The starting design was a 68-residue minibinder against an archease domain-containing protein from Chlorella desiccata.

Target sequence: MAEQPNYESLPQRTPRQKRKRDYVTADKVESACDDGNATIALNKKETTATLAATTGGAAPAESKDQGNGTKKDARNDKAPSEAGSEPAEYRACAEPGQKFEYLDHTADVQLHSWGENLQEAFENVALCMFNYMTPLEGISLSTSTSGTRSYKAEAHDLPSLLYHWLDELLFEFSTDFFVPKSMRITKFDRENWKIEAEAEGELFARQRHVSGTEIKAITYSAMQINETEGDAEIFVIVDI

Starting binder sequence: MDKQITREEYKAMMKEFLKDVDPKHRKELSPIVEEIYERYLETNIFELTPEKMQKLMERHAEKVEREQ

This is the structural model for those sequences.
């Protein structure tokens, strides 16, 4: 335990219960929509958002009832969900096997991701962020706008490295709308707090891709970065 | 609640912003900002509010100045 940098000025929230990764089969399953139709549902949510703008009203019809709501499955109760997450045709969700998920939070969304080490958790939380904004299942690596991007981030400690990692990615996305479908950190420097990464993806195209919910800013609220041997976990709240 | 920036607002904002940028960086920064604005119009995934446009302009100006 040697080297916890003890920065009392770091924005550490009350520690969240570290989820013992019961990686049980890769199905953290029930907290997310588990049907392959989620993409279509998200599509309708994007359309609904557009329709809501058109109607100008806060029509509660947003929670289309076709579906079956996934319920809130309070298996671990550490995933505060604001709405039955599945009315969610209109909500992002994790597919089975993905090492991330969405946890509800008032007026914001909490990203929760993990991996066998921090490098992988940082990769997965990035994918979690982009999947919230547009379903990554719809991103193709074989179109005319498909390609690669390189990213760099640096900071002064681990929490600020996570903040600046996601903030840099969000900034680059806001500049040209390239959506990473895969992310590979090629340098994860824990002595100088630097990340270099490469992603494969394509440019967002309104006629081919579904718009999810915009993530406007990364925050330090409730940020947690937990690491043990062979297991790493990230919680971060983002403004939407 | 802020809505999509109008072209008139964008032009005024960009003009005002560039006045505070060192003249030697304006030539590099101006086309970057114009391209971002046009890409937001073309892509239309999320609204480009005046606040967001201002932040993008500021962040890119810092990047250009740092690289000089």
């Amino acid at each position: 335990m040697a080297e916890q940098p003890n920065y009392e000025s770091l924005p550490q929230r009350t520690p969240r219960q570290k989820r013992k990764r019961d990686y049980v089969t890769a199905d953290k399953v029930e907290s997310a929509c588990d049907d392959g139709n989620a993409t279509i549902a998200l599509n309708k949510k994007e359309t609904t958002a557009t329709l809501a703008a058109t109607t100008g009203g806060a029509a509660p019809a947003e929670s289309k009832d076709q579906g079956n709501g996934t319920k809130k499955d309070a298996r671990n109760d550490k995933a505060p969900s604001e709405a039955g997450s599945e009315p969610a045709e209109y909500r992002a969700c994790a597919e089975p096997g993905q090492k991330f998920e969405y946890l509800d939070h008032t007026a914001d969304v909490q990203l929760h991701s993990w991996g066998e080490n921090l490098q992988e958790a940082f990769e997965n939380v990035a994918l979690c962020m982009f999947n919230y904004m547009t379903p990554l299942e719809g991103i193709s690596l074989s179109t005319s706008t498909s390609g690669t991007r390189s990213y760099k981030a640096e900071a002064h400690d681990l929490p600020s490295l996570l903040y600046h990692w996601l903030d840099e990615l969000l900034f680059e996305f806001s500049t040209d709308f390239f959506v990473p479908k895969s992310m590979r950190i090629t340098k994860f420097d824990r002595e100088n707090w630097k990340i270099e990464a490469e992603a494969e993806g394509e440019l967002f195209a309104r006629q081919r891709h579904v718009s999810g919910t915009e993530i406007k800013a990364i925050t330090y609220s409730a940020m947690q970065i937990n690491e043990t041997e062979g297991d790493a976990e990230i919680f971060v709240i983002v403004d939407i | 609640m802020d809505k999509q920036i109008t072209r008139e607002e964008y032009k005024a904002m960009m003009k005002e912003f560039l006045k505070d940028v060192d003249p030697k960086h304006r030539k590099e920064l101006s086309p970057i900002v114009e391209e971002i604005y046009e890409r937001y119009l073309e892509t239309n995934i999320f609204e480009l509010t005046p606040e967001k446009m201002q932040k993008l302009m500021e962040r890119h100006a810092e990047k250009v100045e740092r690289e000089q």

All structures and binding outcomes described here were computed, not measured. Residues numbered up to 68 belong to the binder, and those above 100 to the target.

The binder's second and third helices lay against the target's helical stretch from Asp167 to Asp176. On helix 2, Ile36 touched Thr175, while Arg39, Tyr40 and Thr43 gathered around Phe177. In the connecting loop, Ile45 rested on Phe177, Phe204 and Ser211, and Phe46 on Met133, Phe173 and Gly212 through Glu214. Helix 3 set Leu56, Arg59 and His60 against Phe171, with salt bridges from Lys52 to Glu214, Arg59 to Asp167 and Glu168, and Lys63 to Glu172. This was the first working design.

## Mutant 1: positions 56 and 59

Leu56 to Phe and Arg59 to Phe were tried; binding dropped sharply, per the model. Phe59 still touched Phe171, but an uncharged ring could not replace arginine's salt bridges. Phe56 left Phe171 for Phe177, and the binder shifted, pulling Ile36 and Arg39 off their partners. Lost charge pairing and added bulk may both have contributed.

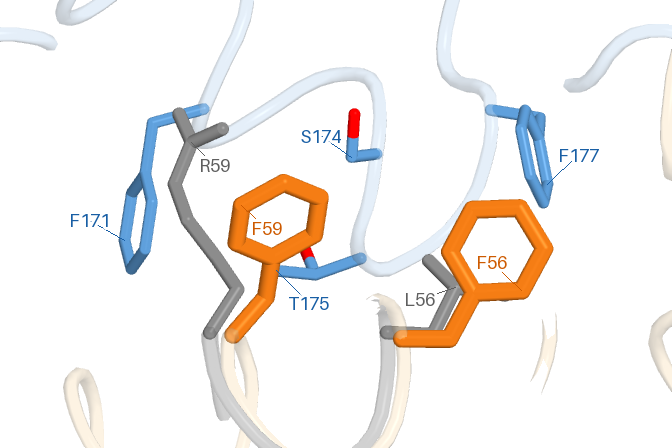
Leu56 to Phe and Arg59 to Phe near Phe171, Ser174 and Phe177, with old side chains gray, new ones orange and target residues blue. In every panel, a dashed line is a polar contact in that particular model; the text counts only contacts that most of the models share.

## Mutant 2: positions 45 and 47

Where Ile45 to Met and Glu47 to His were made, predicted affinity slipped. His47 hydrogen-bonded to Glu214, which Glu47 had only grazed, and Met45 traded isoleucine's partners for Met133, Phe173 and Glu214. The binder moved, and Tyr40 and Thr43 lost Phe177, which perhaps outweighed the new bonds.

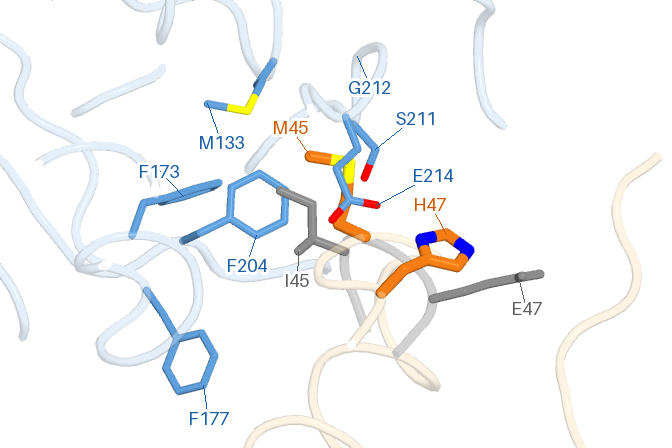
Ile45 to Met and Glu47 to His near Met133, Phe173, Phe177 and Glu214.

## Mutant 3: positions 40, 46 and 52

When Tyr40 to Asn, Phe46 to Met and Lys52 to Gln were introduced, the computed verdict was severe impairment. The model could not place the binder reliably. The rings that had met Phe177 and Met133 were gone, as was the charge facing Glu214, so no single cause stood out.

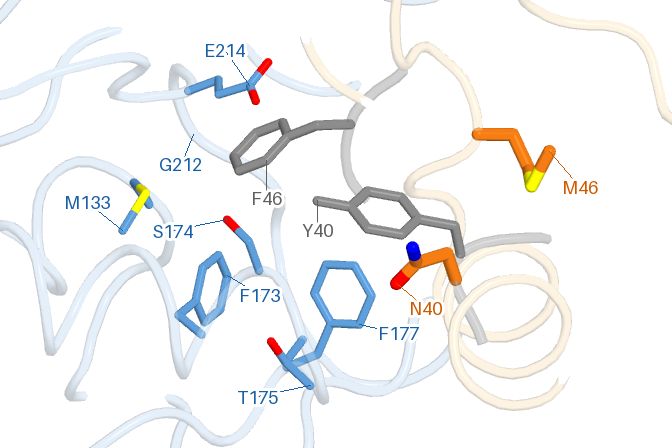
Phe46 to Met and Tyr40 to Asn, overlaid on the earlier pose near Met133, Phe173 and Phe177.

## Mutant 4: positions 45 and 59

The model suggested that Ile45 to Thr with Arg59 to Gln left affinity far lower than before. No dependable arrangement emerged. Threonine offered less hydrophobic surface to Phe177 and Phe204, and neutral glutamine could not form salt bridges with Asp167 and Glu168.

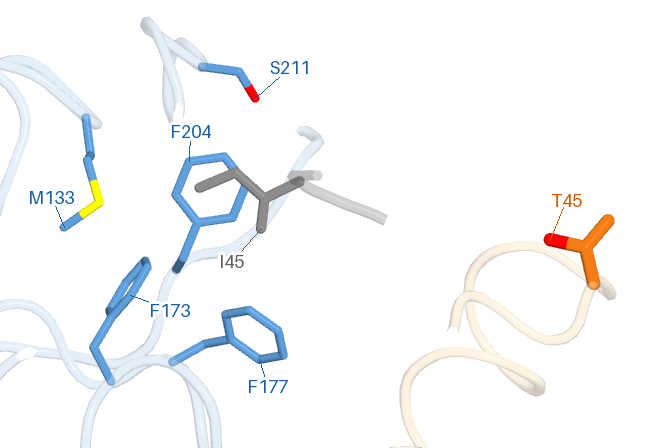
Ile45 to Thr, overlaid on the earlier pose near Phe177, Phe204 and Ser211.

## Mutant 5: positions 36 and 59

With Ile36 to Phe and Arg59 to Leu, the predicted interaction was strongly disfavoured, and the binder's position became uncertain. Leucine might have suited Phe171, but offered nothing to the neighbouring acids. Phenylalanine also added bulk where Ile36 had met Thr175.

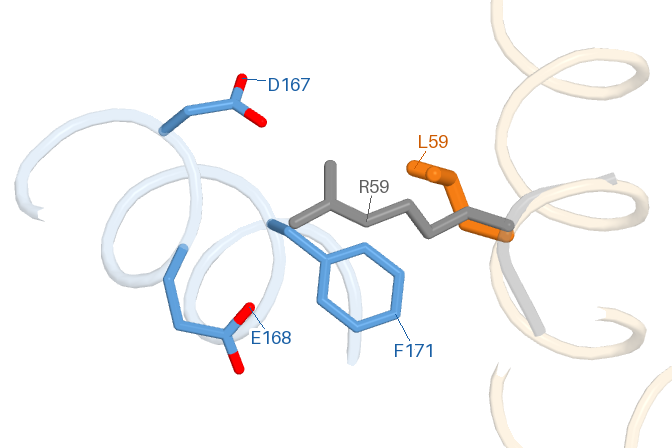
Arg59 to Leu, overlaid on the earlier pose near Asp167, Glu168 and Phe171.

## Mutant 6: positions 40 and 46

Tyr40 to Leu and Phe46 to Trp were tested; modelled binding fell steeply. No credible complex was found. Leucine's side chain could not replace tyrosine's hydrogen bond to the Ser174 backbone, and tryptophan may have been too large for the space beside Met133.

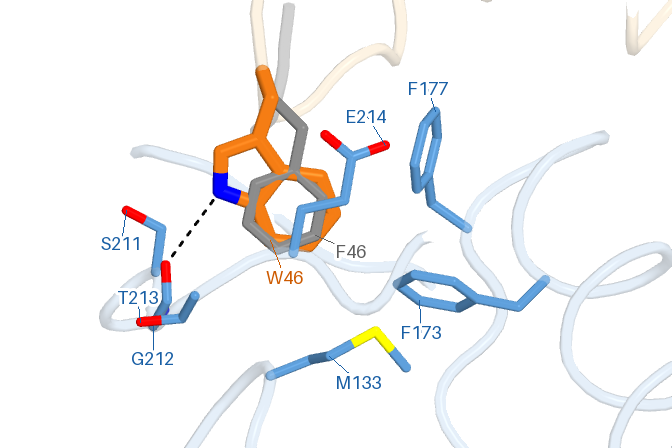
Phe46 to Trp near Met133, Phe173 and Gly212 through Glu214.

## Mutant 7: positions 46, 47 and 56

Where Phe46 became Tyr, Glu47 became Lys and Leu56 became Gly, predicted affinity plunged. The binder had no well-defined placement. Glycine removed the side chain touching Phe171 and Ser174 and may have loosened helix 3, while tyrosine brought a hydroxyl to a partly hydrophobic site. Any attraction between Lys47 and Glu214 did not compensate.

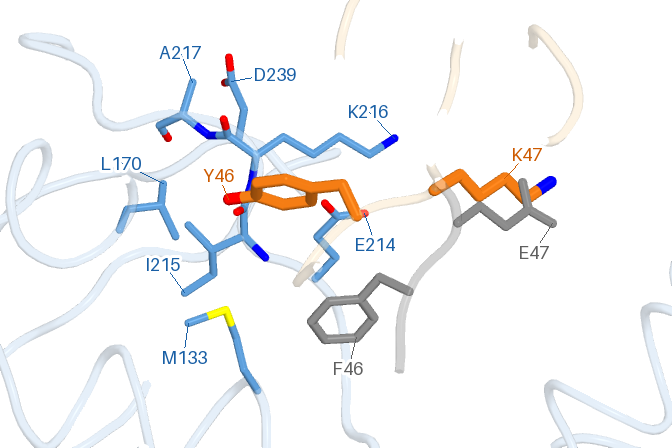
Phe46 to Tyr and Glu47 to Lys, overlaid on the earlier pose near Met133, Glu214 and Lys216.

## Mutant 8: positions 39, 46 and 52

For Arg39 to Gln, Phe46 to Leu and Lys52 to Asn, the model's verdict was major impairment, with no trustworthy pose. Smaller side chains probably covered Phe177 and Met133 less fully, and asparagine gave up the salt bridge to Glu214.

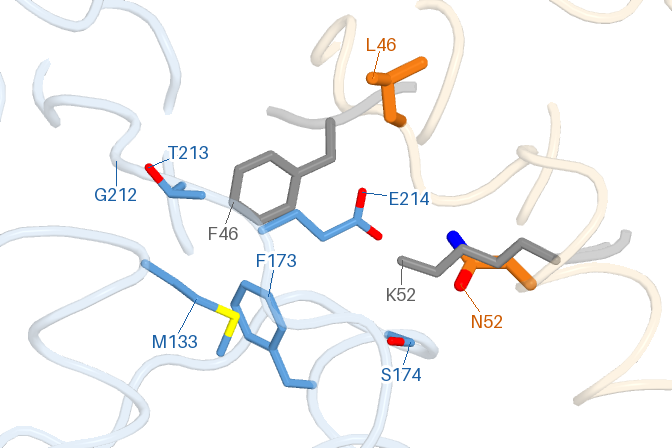
Phe46 to Leu and Lys52 to Asn, overlaid on the earlier pose near Met133, Phe173 and Glu214.

## Mutant 9: positions 56 and 59

The model suggested that Leu56 to Glu with Arg59 to Asn left affinity much lower. How the chains met was unresolved. Both original residues had covered Phe171, and their polar replacements also made helix 3 more negative, plausibly a poor match for the acidic target helix.

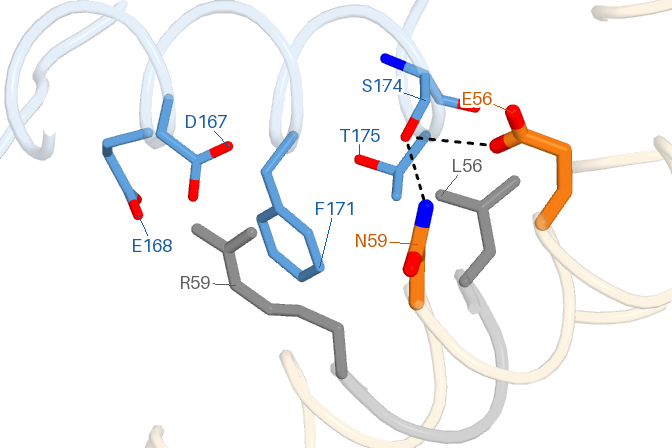
Arg59 to Asn and Leu56 to Glu near Asp167, Glu168 and Phe171.

## Mutant 10: positions 39 and 45

Under Arg39 to Ile and Ile45 to Glu, the computed interaction was heavily disfavoured. The model settled on no clear binding mode. Burying glutamate against Phe177 and Phe204 would likely have been costly, and isoleucine lacked arginine's reach toward Asp176.

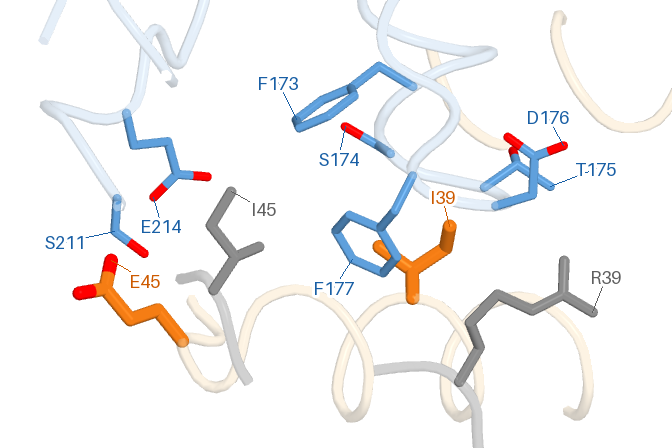
Ile45 to Glu and Arg39 to Ile, overlaid on the earlier pose near Phe173, Asp176 and Phe177.

## Mutant 11: positions 34 and 40

Glu34 to Asp and Tyr40 to His were tried; binding rose, per the model. Histidine, like tyrosine, combines a flat ring with a hydrogen-bond donor. It kept the bond to the Ser174 backbone and the contact with Phe177, and also nestled against Ser174. Position 34 made no lasting target contact either way, so a snugger His40 was a plausible but unproven explanation. Both mutations entered the working design.

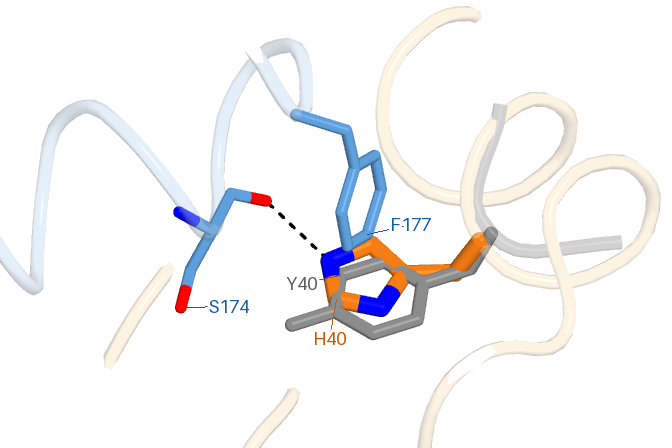
Tyr40 to His beside Ser174 and Phe177.

## Mutant 12: positions 39 and 59

Where Arg39 to Asn and Arg59 to Gln were made, predicted affinity slid far below the new working design's. The binder could not be positioned with confidence. Shorter, neutral amides replaced arginines that had lain along Phe177 and Phe171, each near acidic target residues.

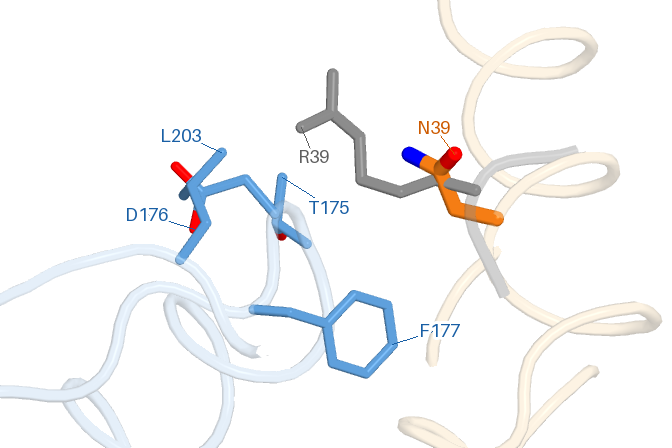
Arg39 to Asn, overlaid on the earlier pose near Thr175, Asp176 and Phe177.

## Mutant 13: positions 39 and 45

When Arg39 to Asn was paired with Ile45 to Val, the computed verdict was a large impairment. Asn39 only brushed Asp176 and Phe177, where arginine had rested firmly. Val45 kept Phe177 and Phe204 but lost Ser211. Both side chains seemed too short to maintain the original fit.

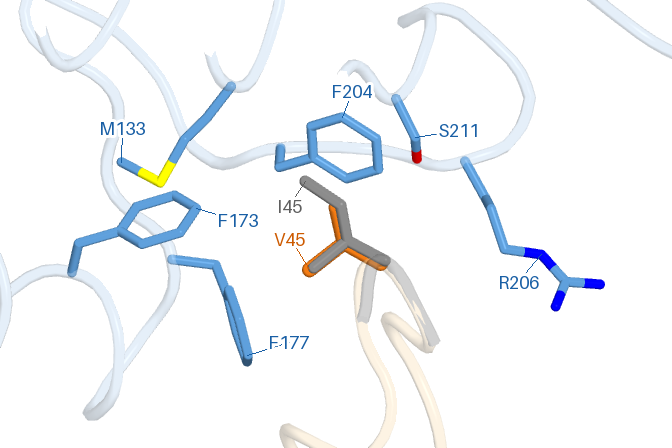
Ile45 to Val near Phe177, Phe204 and Ser211.

## Mutant 14: positions 11 and 15

The model suggested that Lys11 to Glu with Lys15 to Asp left affinity higher than before. Both sites lay on helix 1, with no persistent target contact before or after, so contacts did not explain the gain. Both mutations were carried forward.

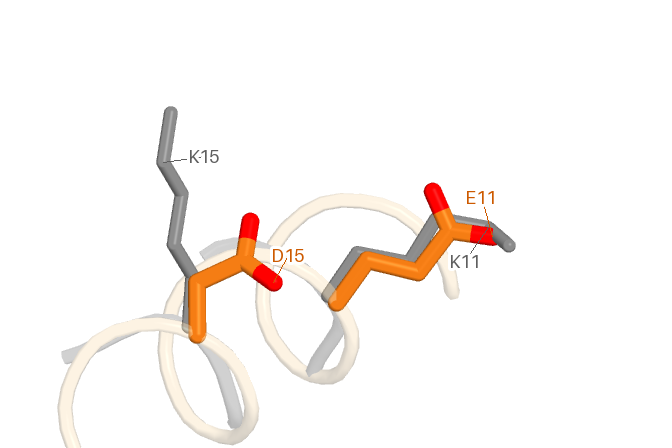
Lys11 to Glu and Lys15 to Asp, with no target residue close enough to be drawn.

## Mutant 15: positions 45, 47 and 63

With Ile45 to Met, Glu47 to Pro and Lys63 to Arg, the predicted interaction was favoured. Flexible Met45 gave up Ser211 but reached Met133, Thr134 and Phe173. Unlike in mutant 2, it also kept Phe177 and Phe204, suggesting that its value depended on context. Pro47 stayed marginal to Glu214, though it may have stiffened the loop.

Arg63 retained the Glu172 salt bridge, added one to Glu168 and lay against Phe171. Elsewhere, Asp2 paired with Lys216, and Phe46 lost Phe173. No mutation could be credited alone, and all three joined the working design.

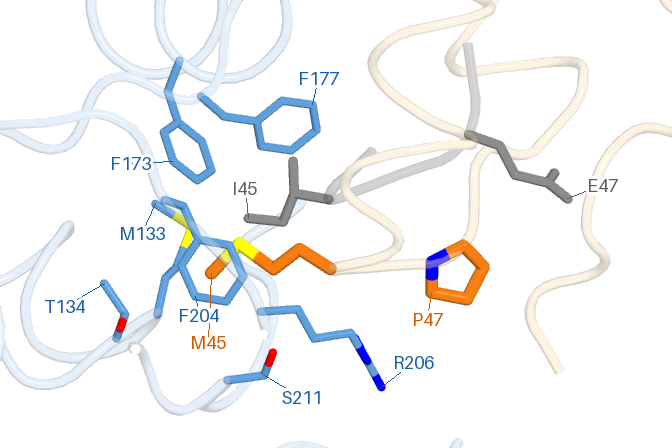
Ile45 to Met and Glu47 to Pro near Met133, Thr134, Phe173, Phe177 and Phe204.

## Mutant 16: positions 36, 45 and 63

Ile36 to Asn, Met45 to Gln and Arg63 to Phe were tested; modelled binding dropped greatly. No reliable complex resulted. Polar amides replaced the nonpolar side chains at Thr175 and the phenylalanine cluster, while Phe63 could not pair with Glu168 or Glu172.

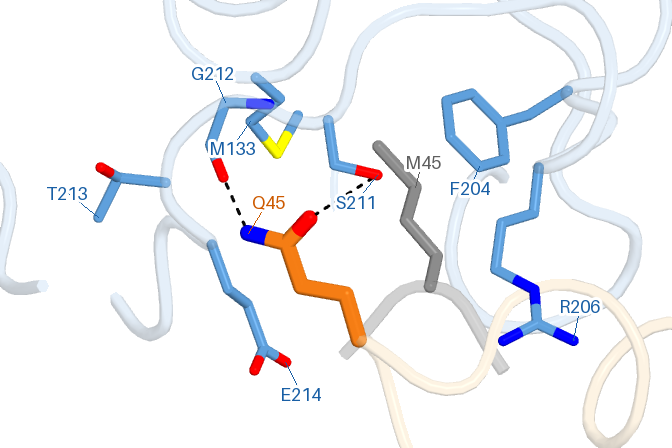
Met45 to Gln near Met133, Phe204 and Ser211.

## Mutant 17: positions 39 and 46

Where Arg39 to His and Phe46 to Gln were made, predicted affinity fell a long way, leaving the pose in doubt. Histidine lacked arginine's length beside Asp176 and Phe177, and glutamine was probably a poor substitute for the ring against Met133.

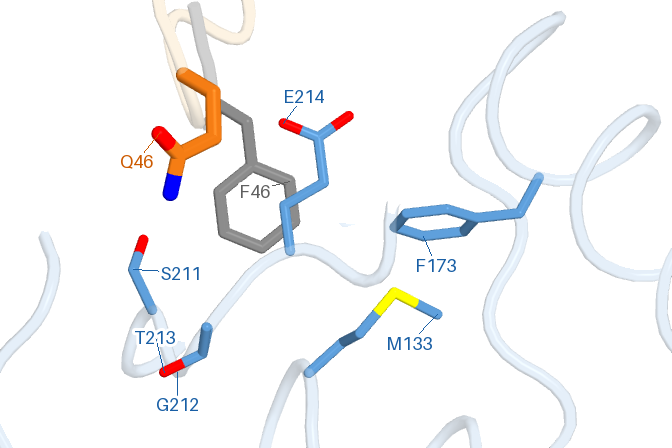
Phe46 to Gln near Met133 and Gly212 through Glu214.

## What the target wanted

The best design was mutant 15, predicted to bind far better than the start, with a confidently modelled interface. It carried Lys11 to Glu, Lys15 to Asp, Glu34 to Asp, Tyr40 to His, Ile45 to Met, Glu47 to Pro and Lys63 to Arg.

Final binder sequence: MDKQITREEYEAMMDEFLKDVDPKHRKELSPIVDEIYERHLETNMFPLTPEKMQKLMERHAERVEREQ

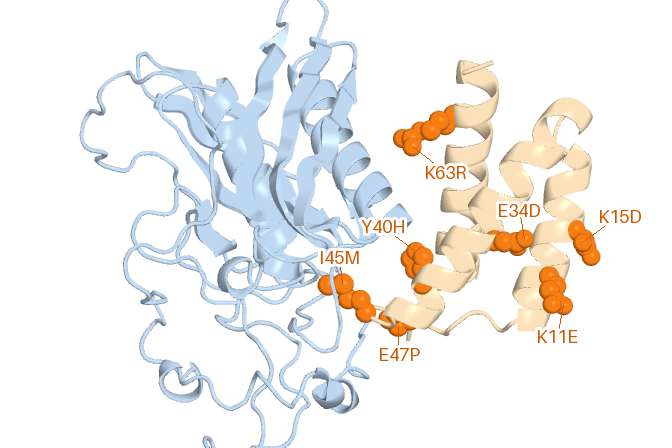
The final complex, with the target pale blue, the binder pale orange and the mutated side chains as orange spheres.

The predictions favoured a hydrophobic binder loop, with Met45 spanning Met133 and the target's phenylalanines, and Phe46 beside it. On helix 2, they favoured Ile36 against Thr175, and a long Arg39, Thr43 and a hydrogen-bonding ring such as His40 around Phe177. On helix 3, they favoured Leu56 and His60 against Phe171, with positive side chains at 52, 59 and 63 facing the target's acids.

They disfavoured mutants that shortened Arg39, made position 45 smaller or polar, replaced Phe46 or Leu56, or removed those positive charges. Because mutations always came in groups, these preferences remained inferences about each position.